Client: My target is an ECF-subfamily RNA polymerase sigma-70 factor from Nocardioides, possibly just one domain of it: MKIAERASTLYDAAGVEAYGLAVAVTGDPARAEQALVQGLRRVVGERGPSSPADDGLRLMAAVCDVLVDGDPARRSIVASLLMTRLAFCRTDAAAILGVGSREVVELVVAGLRDVQELRRSA

My starting design is a 66-residue minibinder: SKEEQEEVRRQAHSFSDEQLDRLEEYQKEFLNKSPEEQKEFIEELMNGDDEAVRTVGKIFKILSED

Here is the predicted structure of the unmutated complex.
């Protein structure tokens, strides 16, 4: 009961955005769903933050970790999507990726070509 | 402002190869500056004559904001 309510709260906070990012990164709705489910599983057992914003950051971080664990080359495109598609600020993107603010800038710049390729394919 | 940031994010989704090359070129200089120097650098880029350079400045502004 508490686990199901926690998962629902986490999904409401950022599930659509995390799924959309995962679809853009993987190109496959089934793989994106798997990443979202794994991200939810990672966060549901943690002490919950007191706000929807903190829940959203935790879920996004977990989903991004799942995506990057499978392919570390994805870090740059994930960083670019976080800041240029999902509009996270630099501090939140750094927290999501677990890197410093300087590295976030480097990752976003490196990933912009890949984001442009995704846009042209759509 | 929010409206300005949304416009720049839309532009980021359609950067030309020239804009990407400029961004990569200026990145090292940007990252080696102090926060105050970065603000001055952003203003210099955004006030320039070249549209590609102005767009680079706008992206660095987004990347600098919390």
């Amino acid at each position: 009961m508490k686990i199901a309510e926690r998962a629902s709260t986490l999904y409401d906070a950022a599930g659509v955005e995390a799924y959309g990012l995962a679809v853009a990164v993987t190109g496959d709705p089934a793989r994106a769903e798997q990443a979202l489910v794994q991200g939810l599983r990672r966060v549901v057992g943690e002490r919950g933050p007191s706000s929807p914003a903190d829940d959203g950051l935790r879920l996004m971080a977990a989903v991004c970790d799942v995506l990057v664990d499978g392919d570390p080359a994805r870090r740059s495109i994930v960083a670019s999507l976080l800041m240029t598609r999902l509009a996270f600020c630099r501090t939140d993107a750094a927290a999501i990726l677990g890197v410093g603010s300087r590295e976030v800038v480097e990752l976003v710049v490196a990933g912009l070509r890949d984001v442009q390729e995704l846009r042209r394919s759509a | 402002s929010k409206e300005e940031q949304e416009e720049v994010r839309r532009q980021a989704h359609s950067f030309s190869d020239e804009q990407l090359d400029r961004l990569e070129e200026y990145q090292k200089e940007f990252l080696n500056k102090s926060p105050e120097e970065q603000k001055e650098f952003i203003e210099e880029l955004m006030n320039g004559d070249d549209e590609a350079v102005r767009t680079v400045g706008k992206i660095f502004k987004i990347l600098s904001e919390d």

What does the site look like?

Consultant: It is mostly helical. The target offers nonpolar side chains, including Met83, Val105, Val108, Val109, Leu112 and Val115, alongside polar Thr84 and Gln116 and a loop from Ala87 to Cys89. Its charged residues are Arg90, Arg102, Glu106, Arg113 and Arg119. Every structure and binding effect we discuss is inferred by computation, not measured.

Client: What does D21E+Q27A do to the starting binder?

Consultant: Predicted affinity falls. Both substitutions are in helix 2, where one lengthens an acidic side chain and the other trims an amide to a methyl group. Neither the starting binder nor this design has a reliable placement on the target, so contacts cannot explain the loss. The start remains the running best.

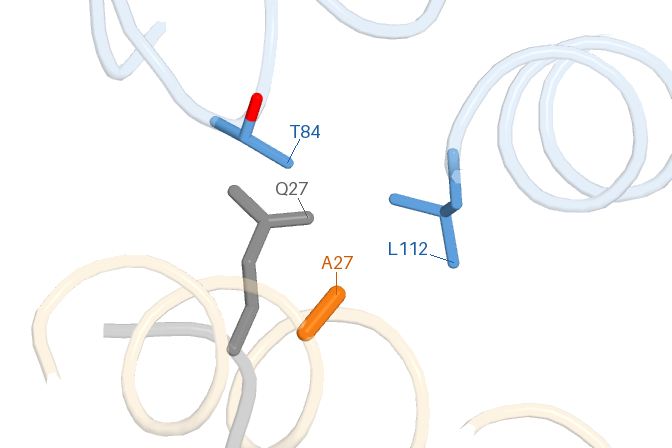
Q27A near target Thr84 and Leu112, with the old binder laid onto the new pose, the old side chain gray, the new one orange and target residues blue. Here and below, any dashes link polar atoms that lie close in one sampled model; the text counts only contacts that most of the models share.

Client: What about Q27E+D66E?

Consultant: Predicted affinity is essentially unchanged. Binder Gln27 becomes an acid of similar size, while Asp66, at the end of the chain, lengthens and keeps its charge. The binding arrangement is still uncertain, and neither substitution is kept.

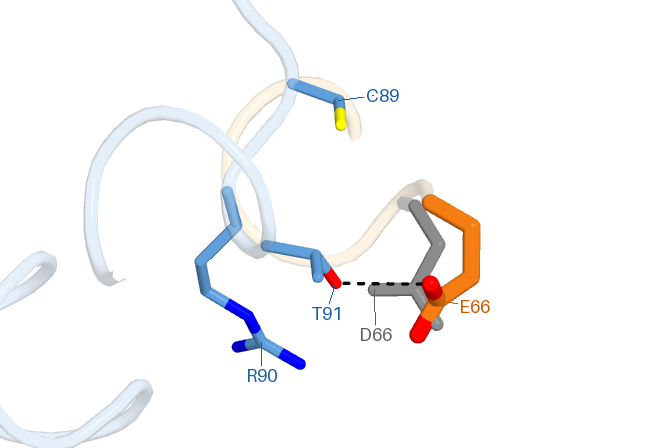
D66E with target Cys89, Arg90 and Thr91.

Client: And L23D?

Consultant: It is predicted to diminish binding. Aspartate puts a charge in place of a hydrophobic side chain in helix 2, and it favors helices less than leucine does. That might unsettle the binder, but there are no dependable contacts to judge from.

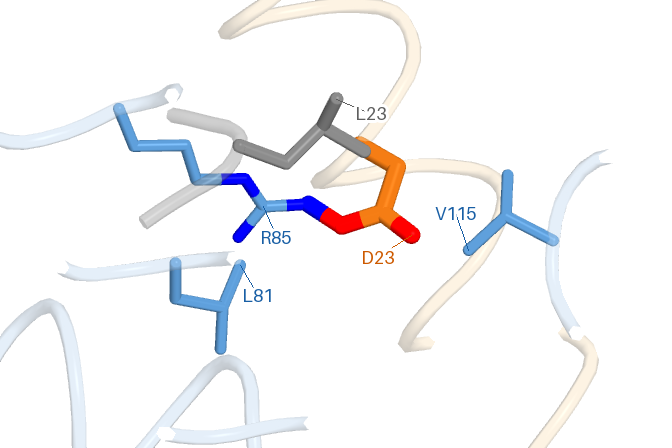
L23D near target Leu81, Arg85 and Val115, with the old binder superimposed on the new pose.

Client: How does E6L fare?

Consultant: Predicted binding holds about steady. Trading an acid for a hydrophobic side chain at this point in helix 1 leaves the binder without a clear docking position, so Glu6 stays.

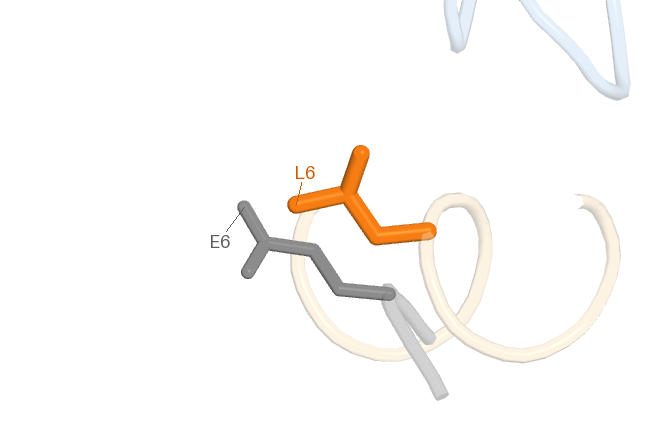
E6L, with no target residue near enough to be drawn.

Client: What happens with R9T, in the same helix?

Consultant: Predicted affinity falls. A long, positive side chain gives way to a short, branched one that is less suited to a helix. With neither version convincingly placed on the target, the cause remains open.

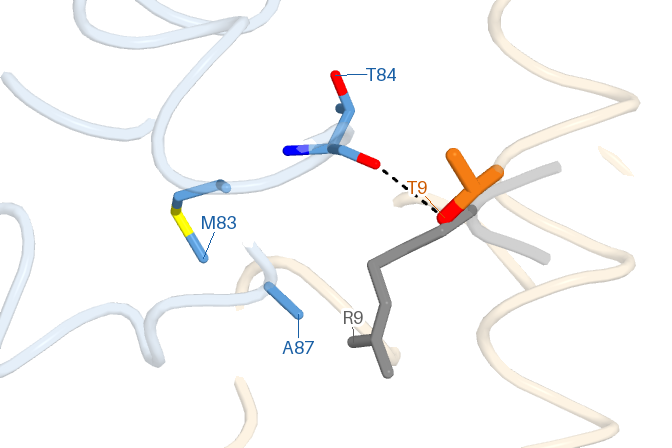
R9T with target Met83, Thr84 and Ala87.

Client: What does S64E do?

Consultant: This design is predicted to bind more weakly than the start. It replaces a small hydroxyl side chain in helix 4 with a larger acid, but the modelled complex is too uncertain to tie the loss to an interaction.

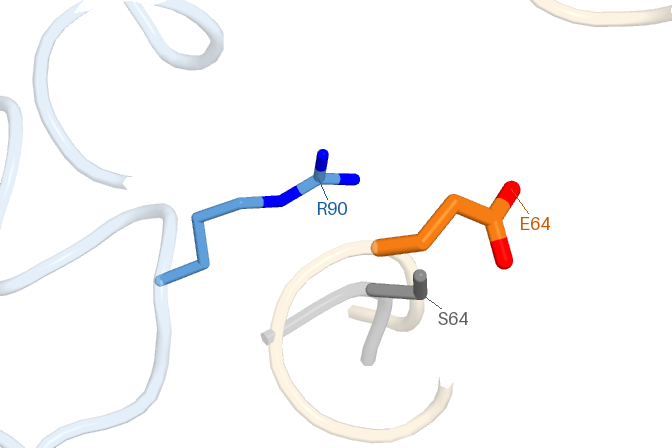
S64E with target Arg90.

Client: And the pair S14Q+Q27N?

Consultant: Together they are predicted to diminish binding. Binder position 14, in helix 1, gains a longer polar side chain, and the amide at position 27 gets shorter. There is no trustworthy interface before or after, and their effects cannot be separated.

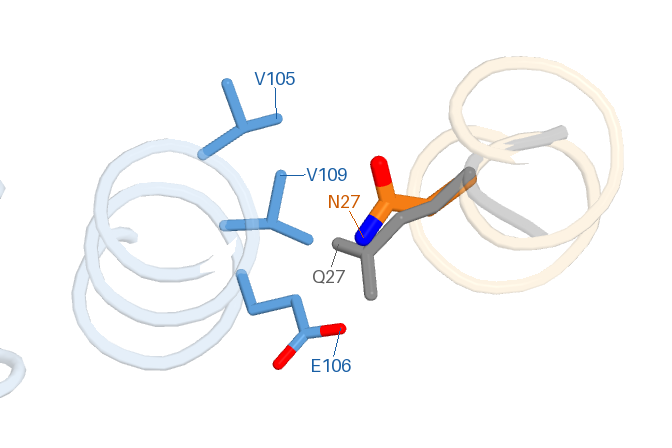
Q27N with target Val105, Glu106 and Val109.

Client: How about L20D?

Consultant: Predicted affinity falls, so the start is still the running best. As at position 23, a leucine in helix 2 becomes aspartate. Lost hydrophobic surface or a less stable helix could be responsible, though neither idea can be checked against a settled pose.

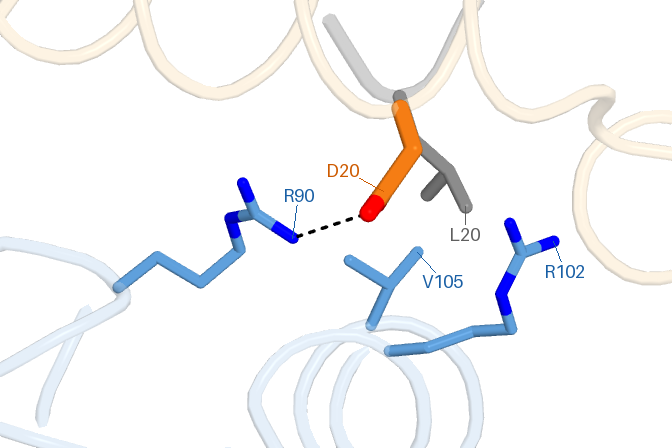
L20D near target Arg90, Arg102 and Val105, with the old binder overlaid on the new pose.

Client: What comes of R9F+Q27A?

Consultant: Predicted affinity rises sharply, and the binder now takes a well-defined position on the target. Its Phe9, in helix 1, nestles against target Met83, Thr84 and Val108, while its Ala27, in helix 2, meets target Val109. An aromatic ring and a methyl group plausibly suit these largely nonpolar surfaces better than arginine and glutamine do.

It is tempting to credit Phe9, since Q27A also appears in the unfavorable D21E+Q27A, but neither substitution is tested alone. Both carry forward in the new running best.

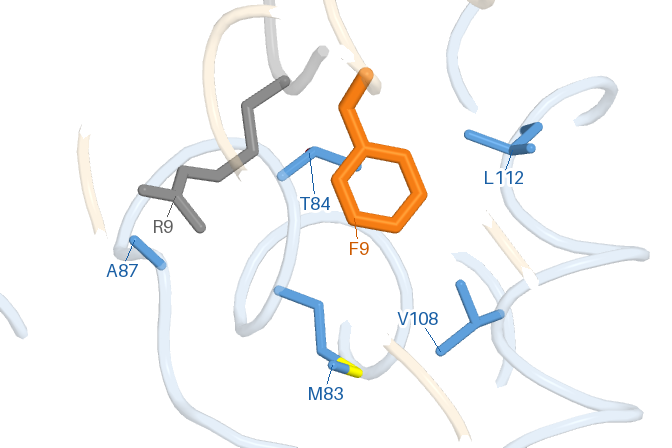
R9F with target Met83, Thr84, Ala87, Val108 and Leu112.

Client: From that design, what does E24K+A27I do?

Consultant: It is predicted to diminish binding greatly. In the running best, binder Glu24 forms a salt bridge with target Arg113, and both Glu24 and Ala27 touch target Val109. With the substitutions, the binder no longer docks reliably. Lysine may be repelled by the arginine, and isoleucine may crowd a spot where alanine fits, but this pair does not tell us their shares.

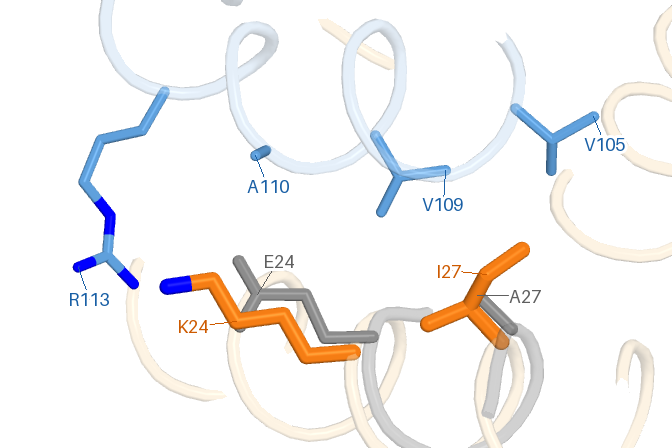
E24K+A27I with target Val105, Val109, Ala110 and Arg113.

Client: What about F9N+L31Y?

Consultant: Predicted affinity falls steeply, and the placement becomes uncertain. Small, polar asparagine is unlikely to replace the Phe9 ring against target Met83, Thr84 and Val108. Binder Leu31, in helix 2, lies against target Arg102, Val105 and Glu106, with a backbone hydrogen bond to Arg102, and the bulkier tyrosine may not fit there. Either change, or both, could account for the loss.

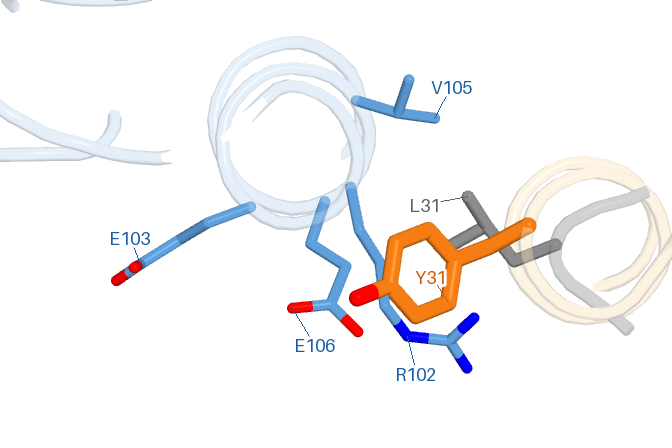
L31Y near target Arg102, Glu103, Val105 and Glu106, with the variant laid onto the earlier design's pose.

Client: How does L23K compare with the running best?

Consultant: Its predicted binding is far weaker. Binder Leu23 rests against target Val109, whereas Lys23 touches target Leu112 instead. Binder Phe9 also loses its contact with target Val108, which suggests that the disturbance spreads across the interface. Given the earlier L23D result, this position seems to prefer a hydrophobic side chain to a charge of either sign.

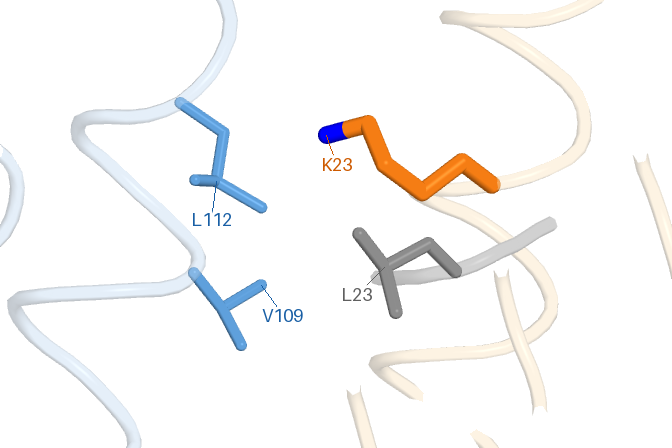
L23K with target Val109 and Leu112.

Client: And E24K on its own?

Consultant: Predicted affinity falls. Binder Lys24 still reaches target Val109, as Glu24 does, but the salt bridge to target Arg113 is gone, so charge probably matters here. The loss is milder than with E24K+A27I, implying that Ile27 adds a penalty, at least alongside Lys24.

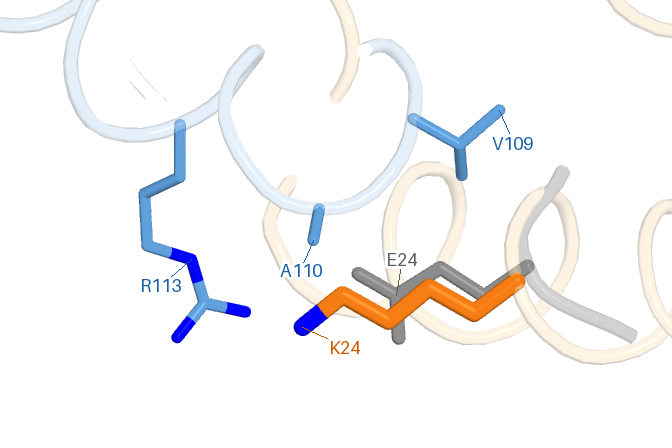
E24K with target Val109, Ala110 and Arg113.

Client: What is the outcome for F9L+D66W?

Consultant: The pair is predicted to diminish binding severely, and no dependable pose remains. Leucine keeps binder position 9 hydrophobic but may cover target Met83, Thr84 and Val108 less well than a ring. At the binder's tail, tryptophan cannot reproduce the salt bridge from Asp66 to target Arg90. The two effects are entangled, and R9F+Q27A remains the running best.

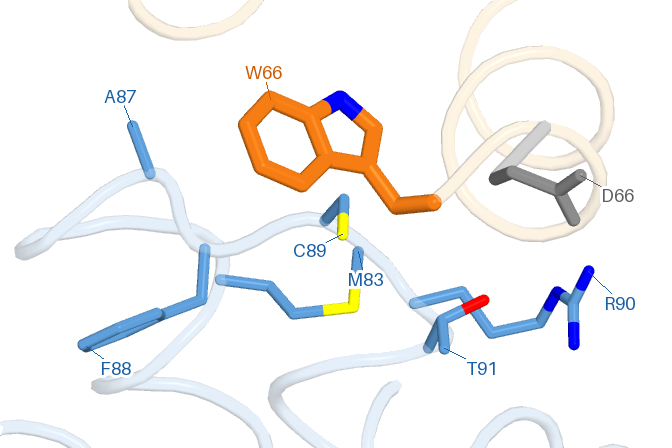
D66W near target Phe88, Cys89, Arg90 and Thr91, with the variant superimposed on the earlier design's pose.

Client: What does H13L do?

Consultant: It is predicted to boost binding. Binder His13, in helix 1, touches and hydrogen-bonds to target Arg119, and makes a backbone hydrogen bond to target Gln116. Leu13 keeps the backbone bond and gives up the one to Arg119, while fitting against target Thr84, Val115, Gln116 and Arg119. The broader packing apparently outweighs the lost polar interaction, and H13L joins the running best.

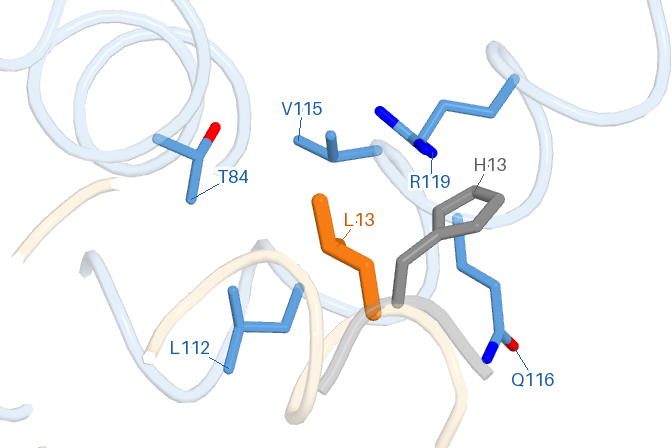
H13L with target Thr84, Leu112, Val115, Gln116 and Arg119.

Client: And L20K on that background?

Consultant: Predicted affinity falls. Binder Leu20 leans on target Arg113, while Lys20 touches target Leu112, Arg113 and Gln116 and hydrogen-bonds to Gln116. These added contacts do not explain the loss. The cost may lie in partly shielding a charge from water, here next to a positive arginine. Since L20D is also unfavorable in the starting binder, an uncharged side chain seems preferable, and Leu20 stays.

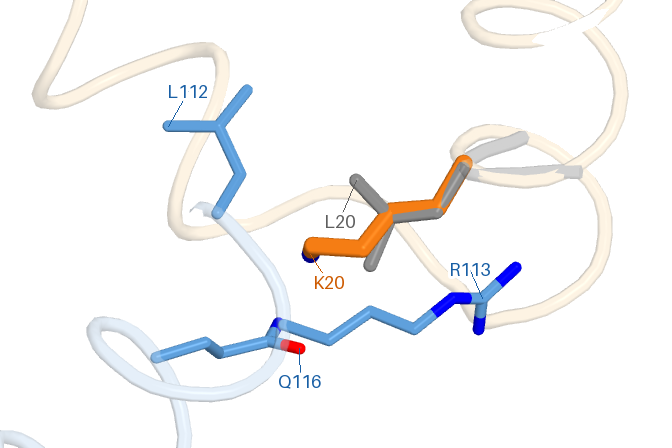
L20K with target Leu112, Arg113 and Gln116.

Client: Which design comes out best overall?

Consultant: The one carrying R9F+H13L+Q27A. Its predicted affinity is far above that of the start, and its interface is modelled with confidence. Its sequence is: SKEEQEEVFRQALSFSDEQLDRLEEYAKEFLNKSPEEQKEFIEELMNGDDEAVRTVGKIFKILSED

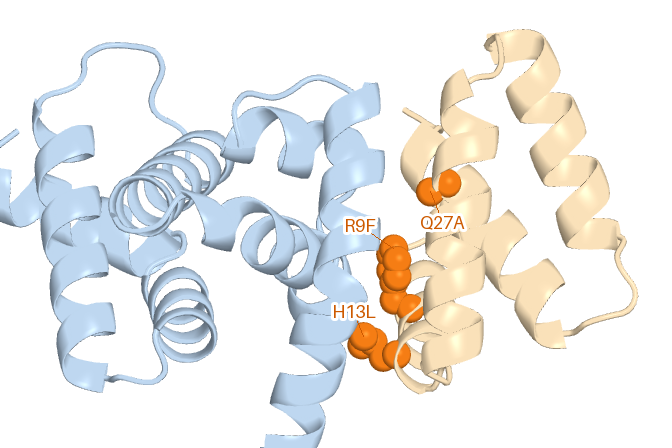
The whole final complex, with the target pale blue, the binder pale orange and the side chains that differ from the start as orange spheres.

Client: So what does this target want from a binder?

Consultant: The predictions favor a nonpolar face with acids positioned to meet the target's arginines. On binder helix 1, that means an aromatic Phe9 against target Met83, Thr84 and Val108, and a hydrophobic Leu13 reaching target Thr84 and Val115. On helix 2, Leu23 and a small Ala27 meet target Val109, while Leu20 and an acidic Glu24 engage target Arg113. Single substitutions support the choices at positions 13, 20, 23 and 24, whereas the case for Phe9 and Ala27 rests on paired changes.

Other modelled contacts are not tested individually. Binder Phe30, Leu31 and Leu63 gather around target Val105, and the beginning of helix 1 lies against target Ala87. Binder Asp17 and Asp21 add salt bridges to target Arg113, and binder Asp66 pairs with target Arg90.

The predictions argue against placing a charge at binder positions 20 or 23, or reversing the one at 24. More tentatively, they disfavor extra bulk at 27 or 31, and losing the ring at 9 or the acid at 66.